Student: A glutamine flanked by arginines stands out in this site on the DUF3263 domain-containing protein from Streptomycetaceae.

The target: MSDERPRSGSDENPLSGAAASAAGAGGEPGGAEPGSGSGRELSERDRAVLDIAGRTWTGPGPRERAIRERLDLSPTAYFQLLNALIDDPRALRHAPVTVNRLRAERDRQRAAR

The starting minibinder: PSFEELSEEEKLKEIKKAMKRIERAIKKIKKKYGKKIKKLTLLELAELVYKELGGLEEEFYPLFFDMVEDVLKQ

Computed backbone of the complex, before any changes:
């Protein structure tokens, strides 16, 4: 099941609430390379950004709510991160269908300018 | 009837309509803030323009950010 790690990400809210000291790891959140691929792999946040982008939403309201509740981001902050992220080769490896679609749409929009 | 289901011609028309909406919002923000706009971060400016728009369909966020970023580059 794709969601056998159900809402483990939700428990991250307690992690973010785990204090400024944990949040202070913003510079090097995966600096400790505890297992494999840290630093070379997308952060959990970046993966969540892509996963939200790949879902079908009934409208902008539910998406913005999910972004705020899951990631603690405004819509504009989320899309700023997403726009940068879709150029990252690691993002292409993580969610190739989503990233290729978003790149094509961006290219279409840029061509229409 | 989602954006993906539109023909390429229809997609381009929707993009141009979104572009005009975003342009209008940017012009209003430029008039309101004047040269102070250049002291804003991309995200701060994007927030102002987004509020002026009253919302934006998610498929147009790449366009939105490109246009807002161009304001700061000028």

How do they meet?

Tutor: That glutamine, target Gln109, hydrogen-bonds to the binder's backbone. Binder helices 1 and 4 meet the arginine-rich stretch around it, while helices 3 and 4 cover target Thr76 and Phe79. No binder here has been made or assayed; all structures and binding effects are predictions.

Student: What happens with binder Leu42 to Phe, Tyr61 to Phe and Leu63 to Tyr?

Tutor: Together they are expected to reduce affinity sharply. Originally Leu42 grazes target Gln80, Tyr61 rests on target Phe79, and Leu63 lies against target Gln109 and Arg113. The variant cannot be placed reliably, so the cause is unclear.

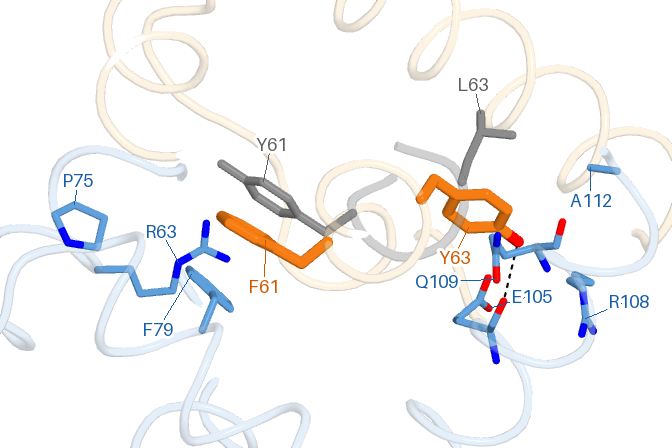
Leu63 to Tyr and Tyr61 to Phe near target Gln109 and Phe79, with old side chains gray, new ones orange and target residues blue. Here and below, any dashes link polar atoms that lie close in one sampled model; the description keeps to bonds found in a majority of the models.

Student: And Pro62 to Phe, in helix 4?

Tutor: Predicted affinity hardly changes. Proline touches target Arg106, and the ring also reaches target Phe79, Asn83, Ile86 and Leu102. The wider contact brings no clear gain, so the starting design stays.

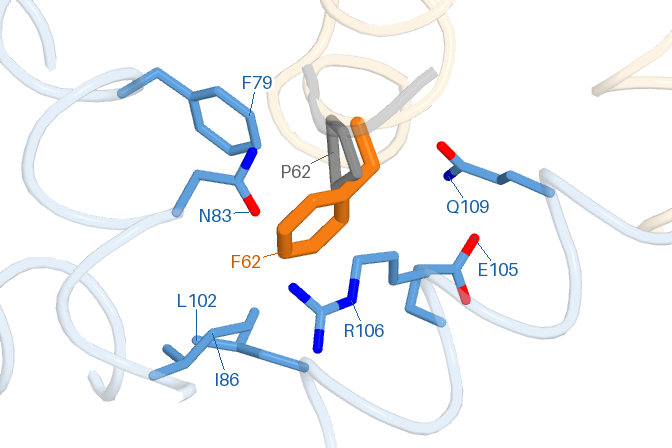
Pro62 to Phe among target Phe79, Asn83, Ile86, Leu102 and Arg106.

Student: What about Leu42 to Met, Ala46 to Val and Tyr61 to Asn?

Tutor: This step is expected to reduce affinity. Valine keeps alanine's contact with target Thr76, but neither Met42 nor Asn61 finds a steady partner, and the binder shifts. Losing the ring against target Phe79 may contribute.

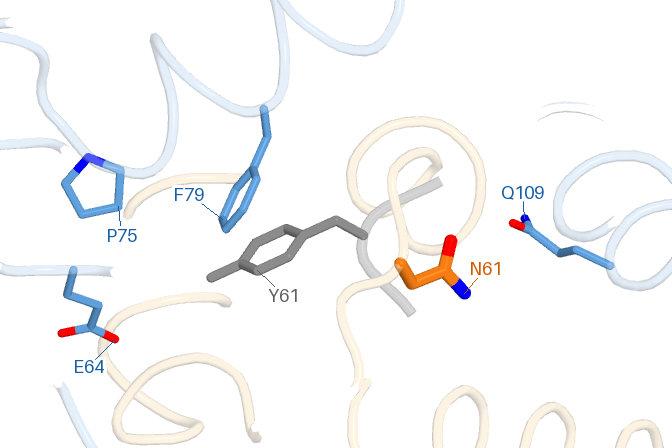
Tyr61 to Asn near target Pro75 and Phe79.

Student: Does Leu12 to Gln matter?

Tutor: Affinity is expected to stay about level. This helix 1 leucine only brushes target Ala112, and glutamine remains similarly peripheral, skimming target Arg108 as well. Leucine stays.

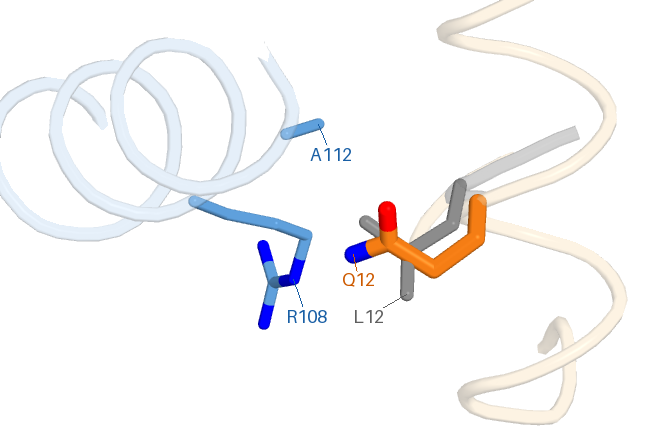
Leu12 to Gln beside target Arg108 and Ala112.

Student: And Ile15 to Tyr, a turn along?

Tutor: It is expected to enhance affinity greatly, giving the best design so far. Isoleucine touches target Arg108 and Gln109, and tyrosine keeps only Gln109. However, the binder resettles: its Glu59 pairs with target Arg101, and its Glu59 and Phe60 meet target Glu105. The gain may come from that repositioning.

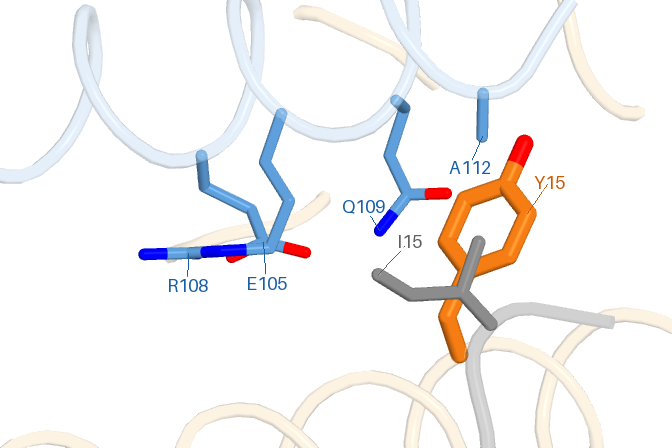
Ile15 to Tyr near target Glu105, Arg108 and Gln109.

Student: With Tyr15 carried forward, what does Tyr61 to Gln do?

Tutor: A large reduction in affinity is expected. Here Tyr61 hydrogen-bonds to target Arg63 and nestles against target Tyr78, Phe79 and Leu82. With glutamine, no dependable arrangement emerges, suggesting that this particular pose relies on the ring.

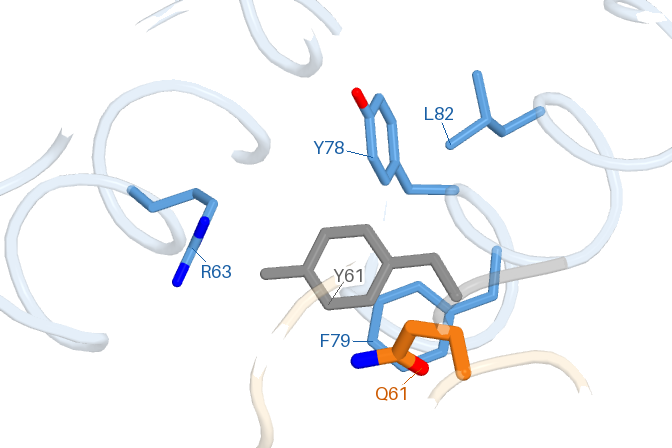
Tyr61 to Gln, overlaid on the earlier pose, near target Arg63, Tyr78, Phe79 and Leu82.

Student: And Phe60 to Glu, in the adjoining loop?

Tutor: That is expected to reduce affinity strongly. Phenylalanine leans on target Glu105, whereas glutamate merely grazes target Gln109. The binder moves, and its Glu58 loses a salt bridge to target Arg101. These losses probably outweigh the new helix 1 contacts.

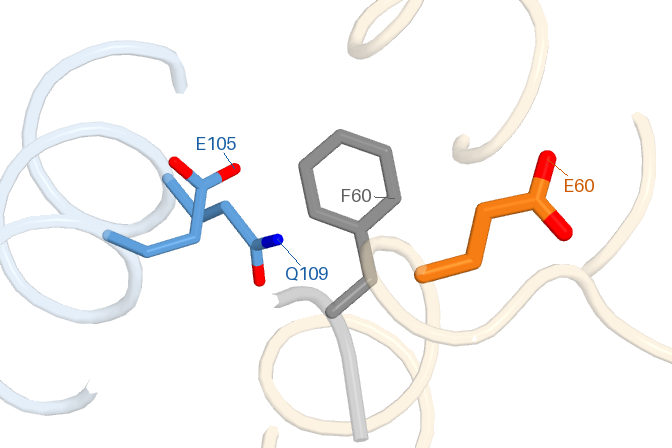
Phe60 to Glu near target Glu105 and Gln109.

Student: What if Tyr50 to Phe, Phe60 to Glu and Pro62 to Phe come together?

Tutor: The combination is expected to enhance affinity, and all three are kept. Lacking the hydroxyl, Phe50 gives up a hydrogen bond to target Glu64 and sits on target Pro75 and Thr76. Glu60 makes little contact. Phe62 retains proline's contacts with target Asn83 and Ile86, leaves Leu102, and adds Glu105, Arg106 and Gln109. In the shifted pose, binder Tyr15 hydrogen-bonds to target Glu105. Two of these substitutions offer no benefit in earlier steps, so context seems important, and none can take sole credit.

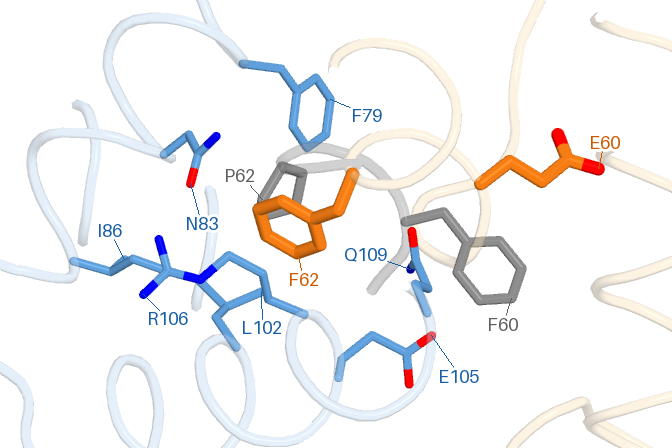
Pro62 to Phe and Phe60 to Glu near target Asn83, Ile86, Glu105, Arg106 and Gln109.

Student: From there, how do Phe62 to Met, Leu63 to Val and Met67 to Arg fare?

Tutor: Predicted affinity falls steeply, and no trustworthy complex results. The changes replace two side chains lying against target Gln109 and put a positive charge near target Arg113, which Met67 only brushes. Poorer packing or repulsion could be responsible.

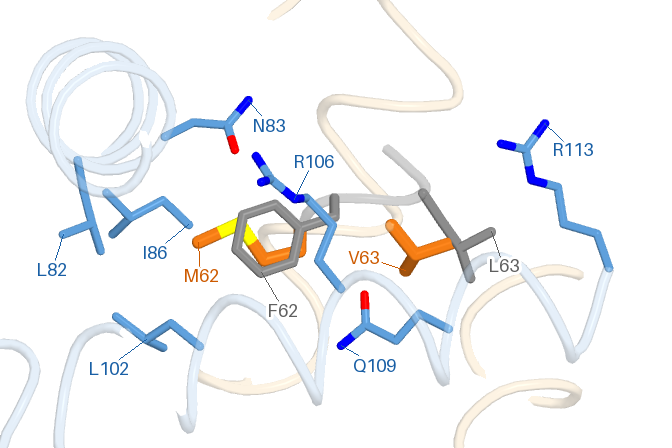
Phe62 to Met and Leu63 to Val near target Ile86, Gln109 and Arg113.

Student: What about Leu63 to Gly alone?

Tutor: It is expected to reduce affinity greatly. The backbone hydrogen bond to target Gln109 survives, but packing against Gln109 and Arg113 disappears. The side chain apparently matters, and glycine may also loosen helix 4.

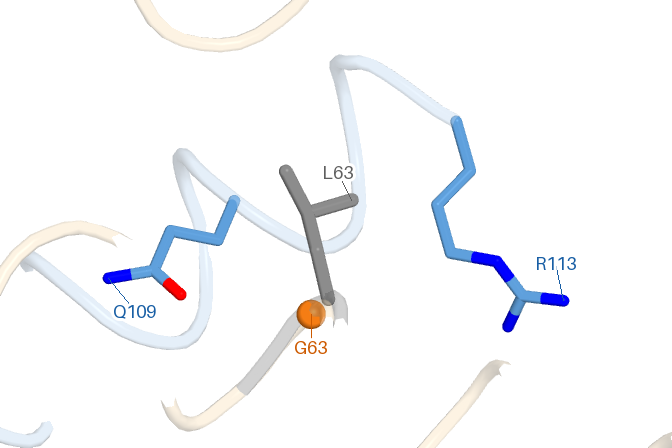
Leu63 to Gly beside target Gln109 and Arg113.

Student: And Glu60 to Thr, Tyr61 to Lys and Leu63 to Gln?

Tutor: Much lower affinity is expected. Position 60 stays marginal and lysine still touches target Phe79, but Gln63 loses leucine's contact with target Arg113. Making the binder more positive may also suit this arginine-rich surface poorly.

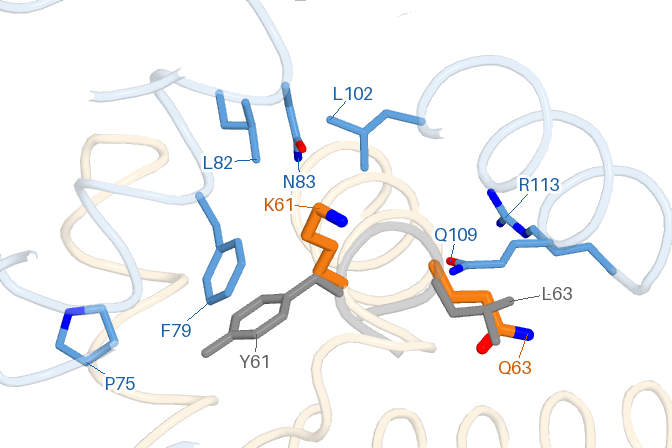
Tyr61 to Lys and Leu63 to Gln near target Phe79, Gln109 and Arg113.

Student: What does Phe50 to Met do in helix 3?

Tutor: The substitution is expected to reduce affinity. The ring covers target Pro75 and Thr76, while methionine scarcely reaches Thr76, and binder Glu47 loses its hydrogen bond there. A flat, rigid side chain seems to fit this patch better.

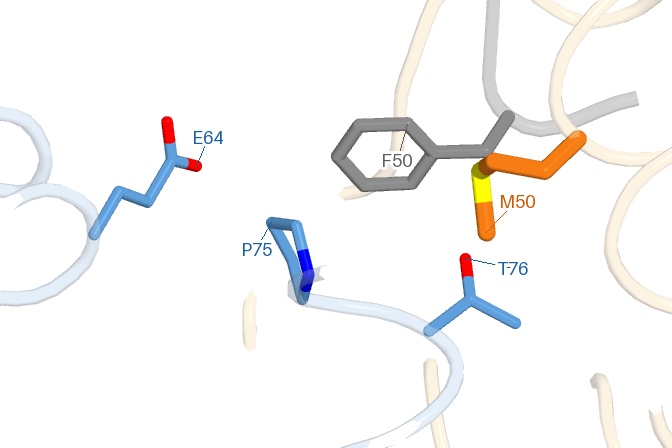
Phe50 to Met beside target Pro75 and Thr76.

Student: And Glu60 to Met?

Tutor: Expected affinity drops. Both residues only skim target Gln109, so direct contacts do not explain it. Binder Glu58 loses its salt bridge to target Arg101, which suggests an indirect effect on the loop.

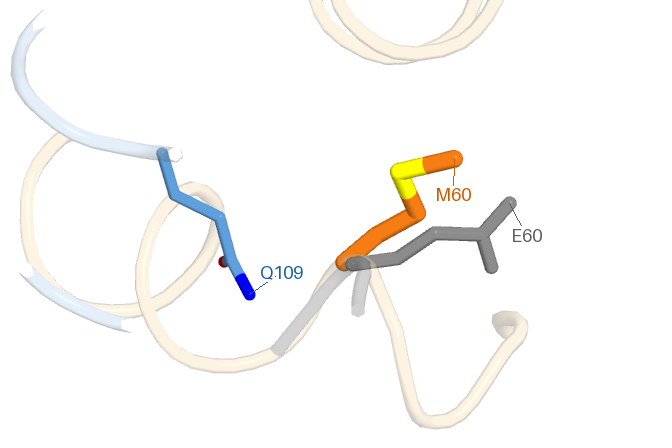
Glu60 to Met near target Gln109.

Student: How about Tyr61 to Leu, Leu63 to Gln and Asp66 to Tyr?

Tutor: These are expected to reduce affinity substantially. Leu61 still meets target Phe79, but Gln63 again misses target Arg113, and Tyr66 replaces a salt bridge to target Arg110 with a hydrogen bond. Their separate costs are unknown.

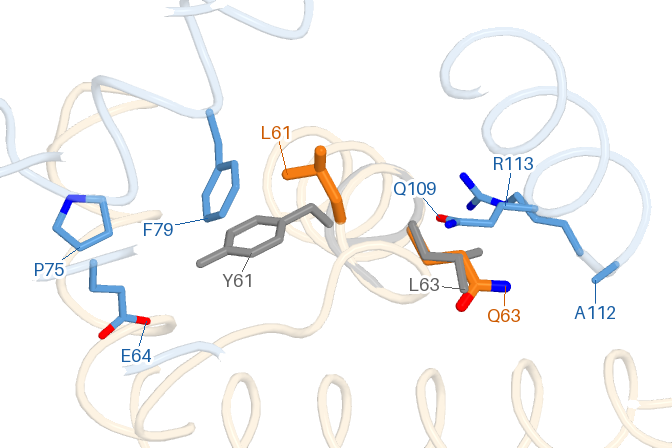
Tyr61 to Leu and Leu63 to Gln near target Phe79, Gln109 and Arg113.

Student: What does Tyr61 to Gln do on the best design so far?

Tutor: Here it is expected to enhance affinity, and it is carried forward. In this pose tyrosine rests only on target Phe79. Glutamine preserves that contact, and its amide adds a hydrogen bond to target Asn83. The ring has more partners in the earlier pose, which may explain the opposite outcomes.

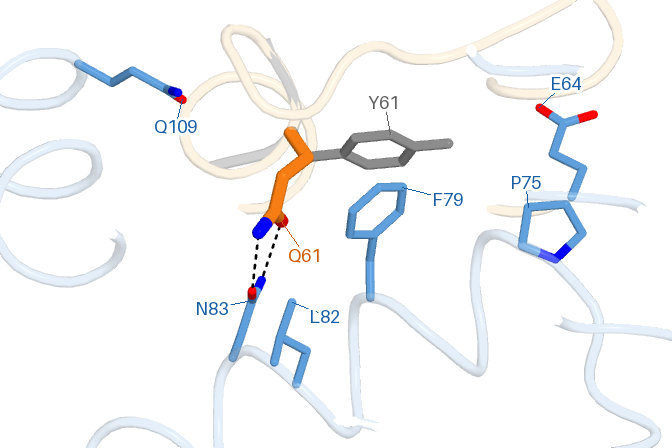
Tyr61 to Gln beside target Phe79 and Asn83.

Student: And Tyr15 to Met?

Tutor: A large loss of affinity is predicted. Methionine still touches target Gln109 and Ala112, but lacks tyrosine's hydrogen bond to target Glu105 and its packing against Arg108. Both hydroxyl and ring probably count here.

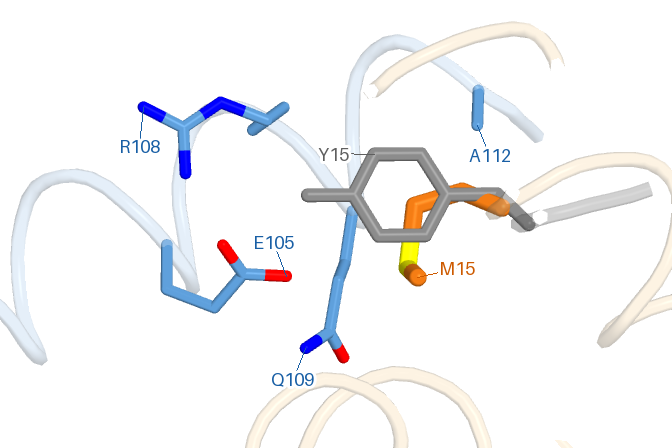
Tyr15 to Met near target Glu105, Arg108, Gln109 and Ala112.

Student: What follows from Phe3 to Ile, Leu43 to Met and Asp66 to Tyr?

Tutor: They are expected to reduce affinity severely. Beforehand, Phe3 grazes target Glu105, Leu43 fits against target Thr76, Ala77 and Gln80, and Asp66 pairs with target Arg110. The variant's placement is uncertain, so the lost charge is only one possible cause.

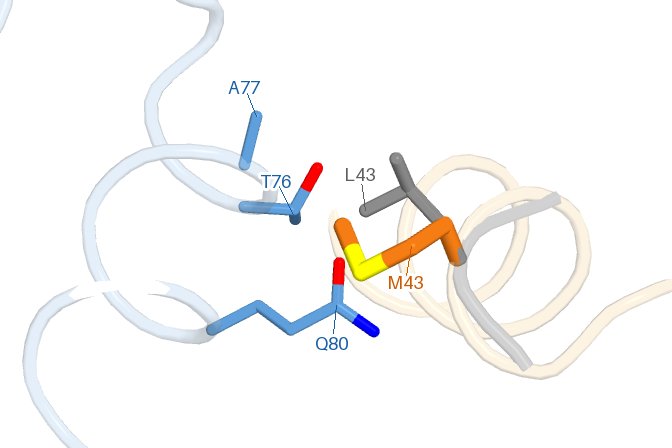
Leu43 to Met, overlaid on the earlier pose, near target Thr76, Ala77 and Gln80.

Student: And Asp70 to Asn?

Tutor: This is expected to reduce affinity markedly. Aspartate forms a salt bridge with target Arg113, while asparagine, similar in size but neutral, holds no lasting contact. That points to the charge.

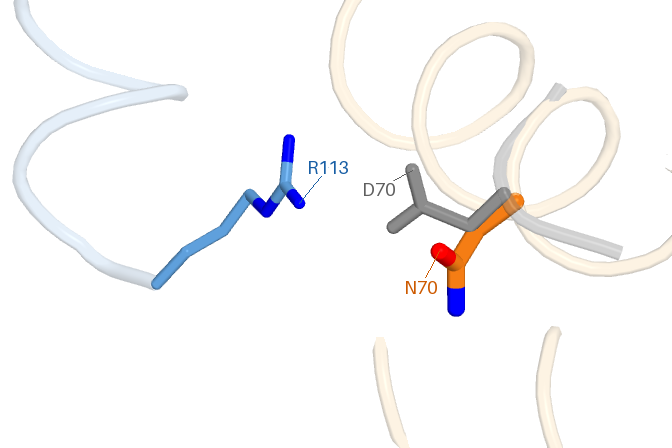
Asp70 to Asn beside target Arg113.

Student: What about Leu42 to Ile?

Tutor: Predicted affinity is essentially unchanged. Either side chain just brushes target Gln80 from helix 3, and leucine is retained.

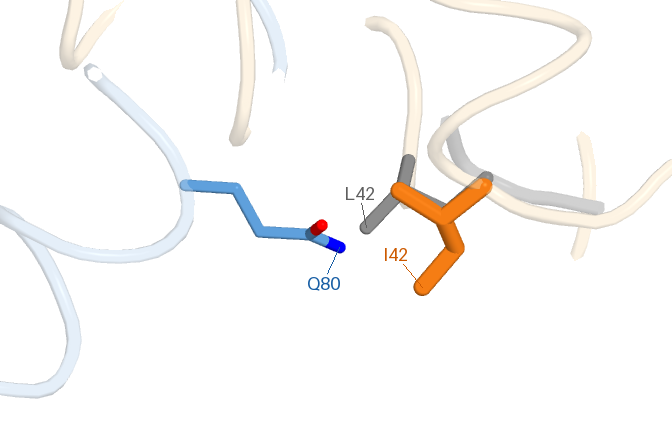
Leu42 to Ile near target Gln80.

Student: Which design comes out best overall?

Tutor: The one combining Ile15 to Tyr, Tyr50 to Phe, Phe60 to Glu, Tyr61 to Gln and Pro62 to Phe. Its interface is confidently modelled, and its expected affinity is far above the start's.

Its sequence: PSFEELSEEEKLKEYKKAMKRIERAIKKIKKKYGKKIKKLTLLELAELVFKELGGLEEEEQFLFFDMVEDVLKQ

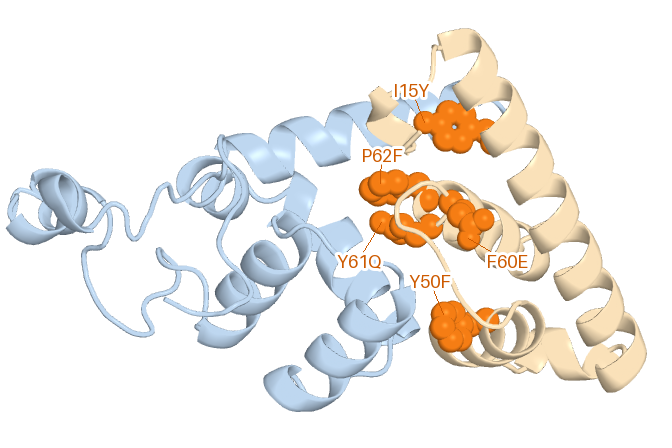
The final complex, with the target pale blue, the binder pale orange and the substituted side chains as orange spheres.

Student: So what does this target want from a binder?

Tutor: The predictions favor surrounding target Gln109 with backbone hydrogen bonds and sizeable side chains: binder Tyr15, which also bonds to target Glu105, and binder Phe62 and Leu63. They favor acidic residues facing the arginines, most clearly binder Asp70 opposite target Arg113, with Asp66 and Glu58 pairing with target Arg110 and Arg101. Around target Thr76, the preferred design places hydrophobic Leu43, Phe50 and Phe65. Binder positions 60 and 61 depend on the pose, with glutamate and glutamine preferred in the final one.

The predictions argue against stripping the side chain from binder position 63, neutralizing Asp70, or trading the rings at 15 and 50 for methionine. The single substitutions at peripheral positions 12 and 42 offer little.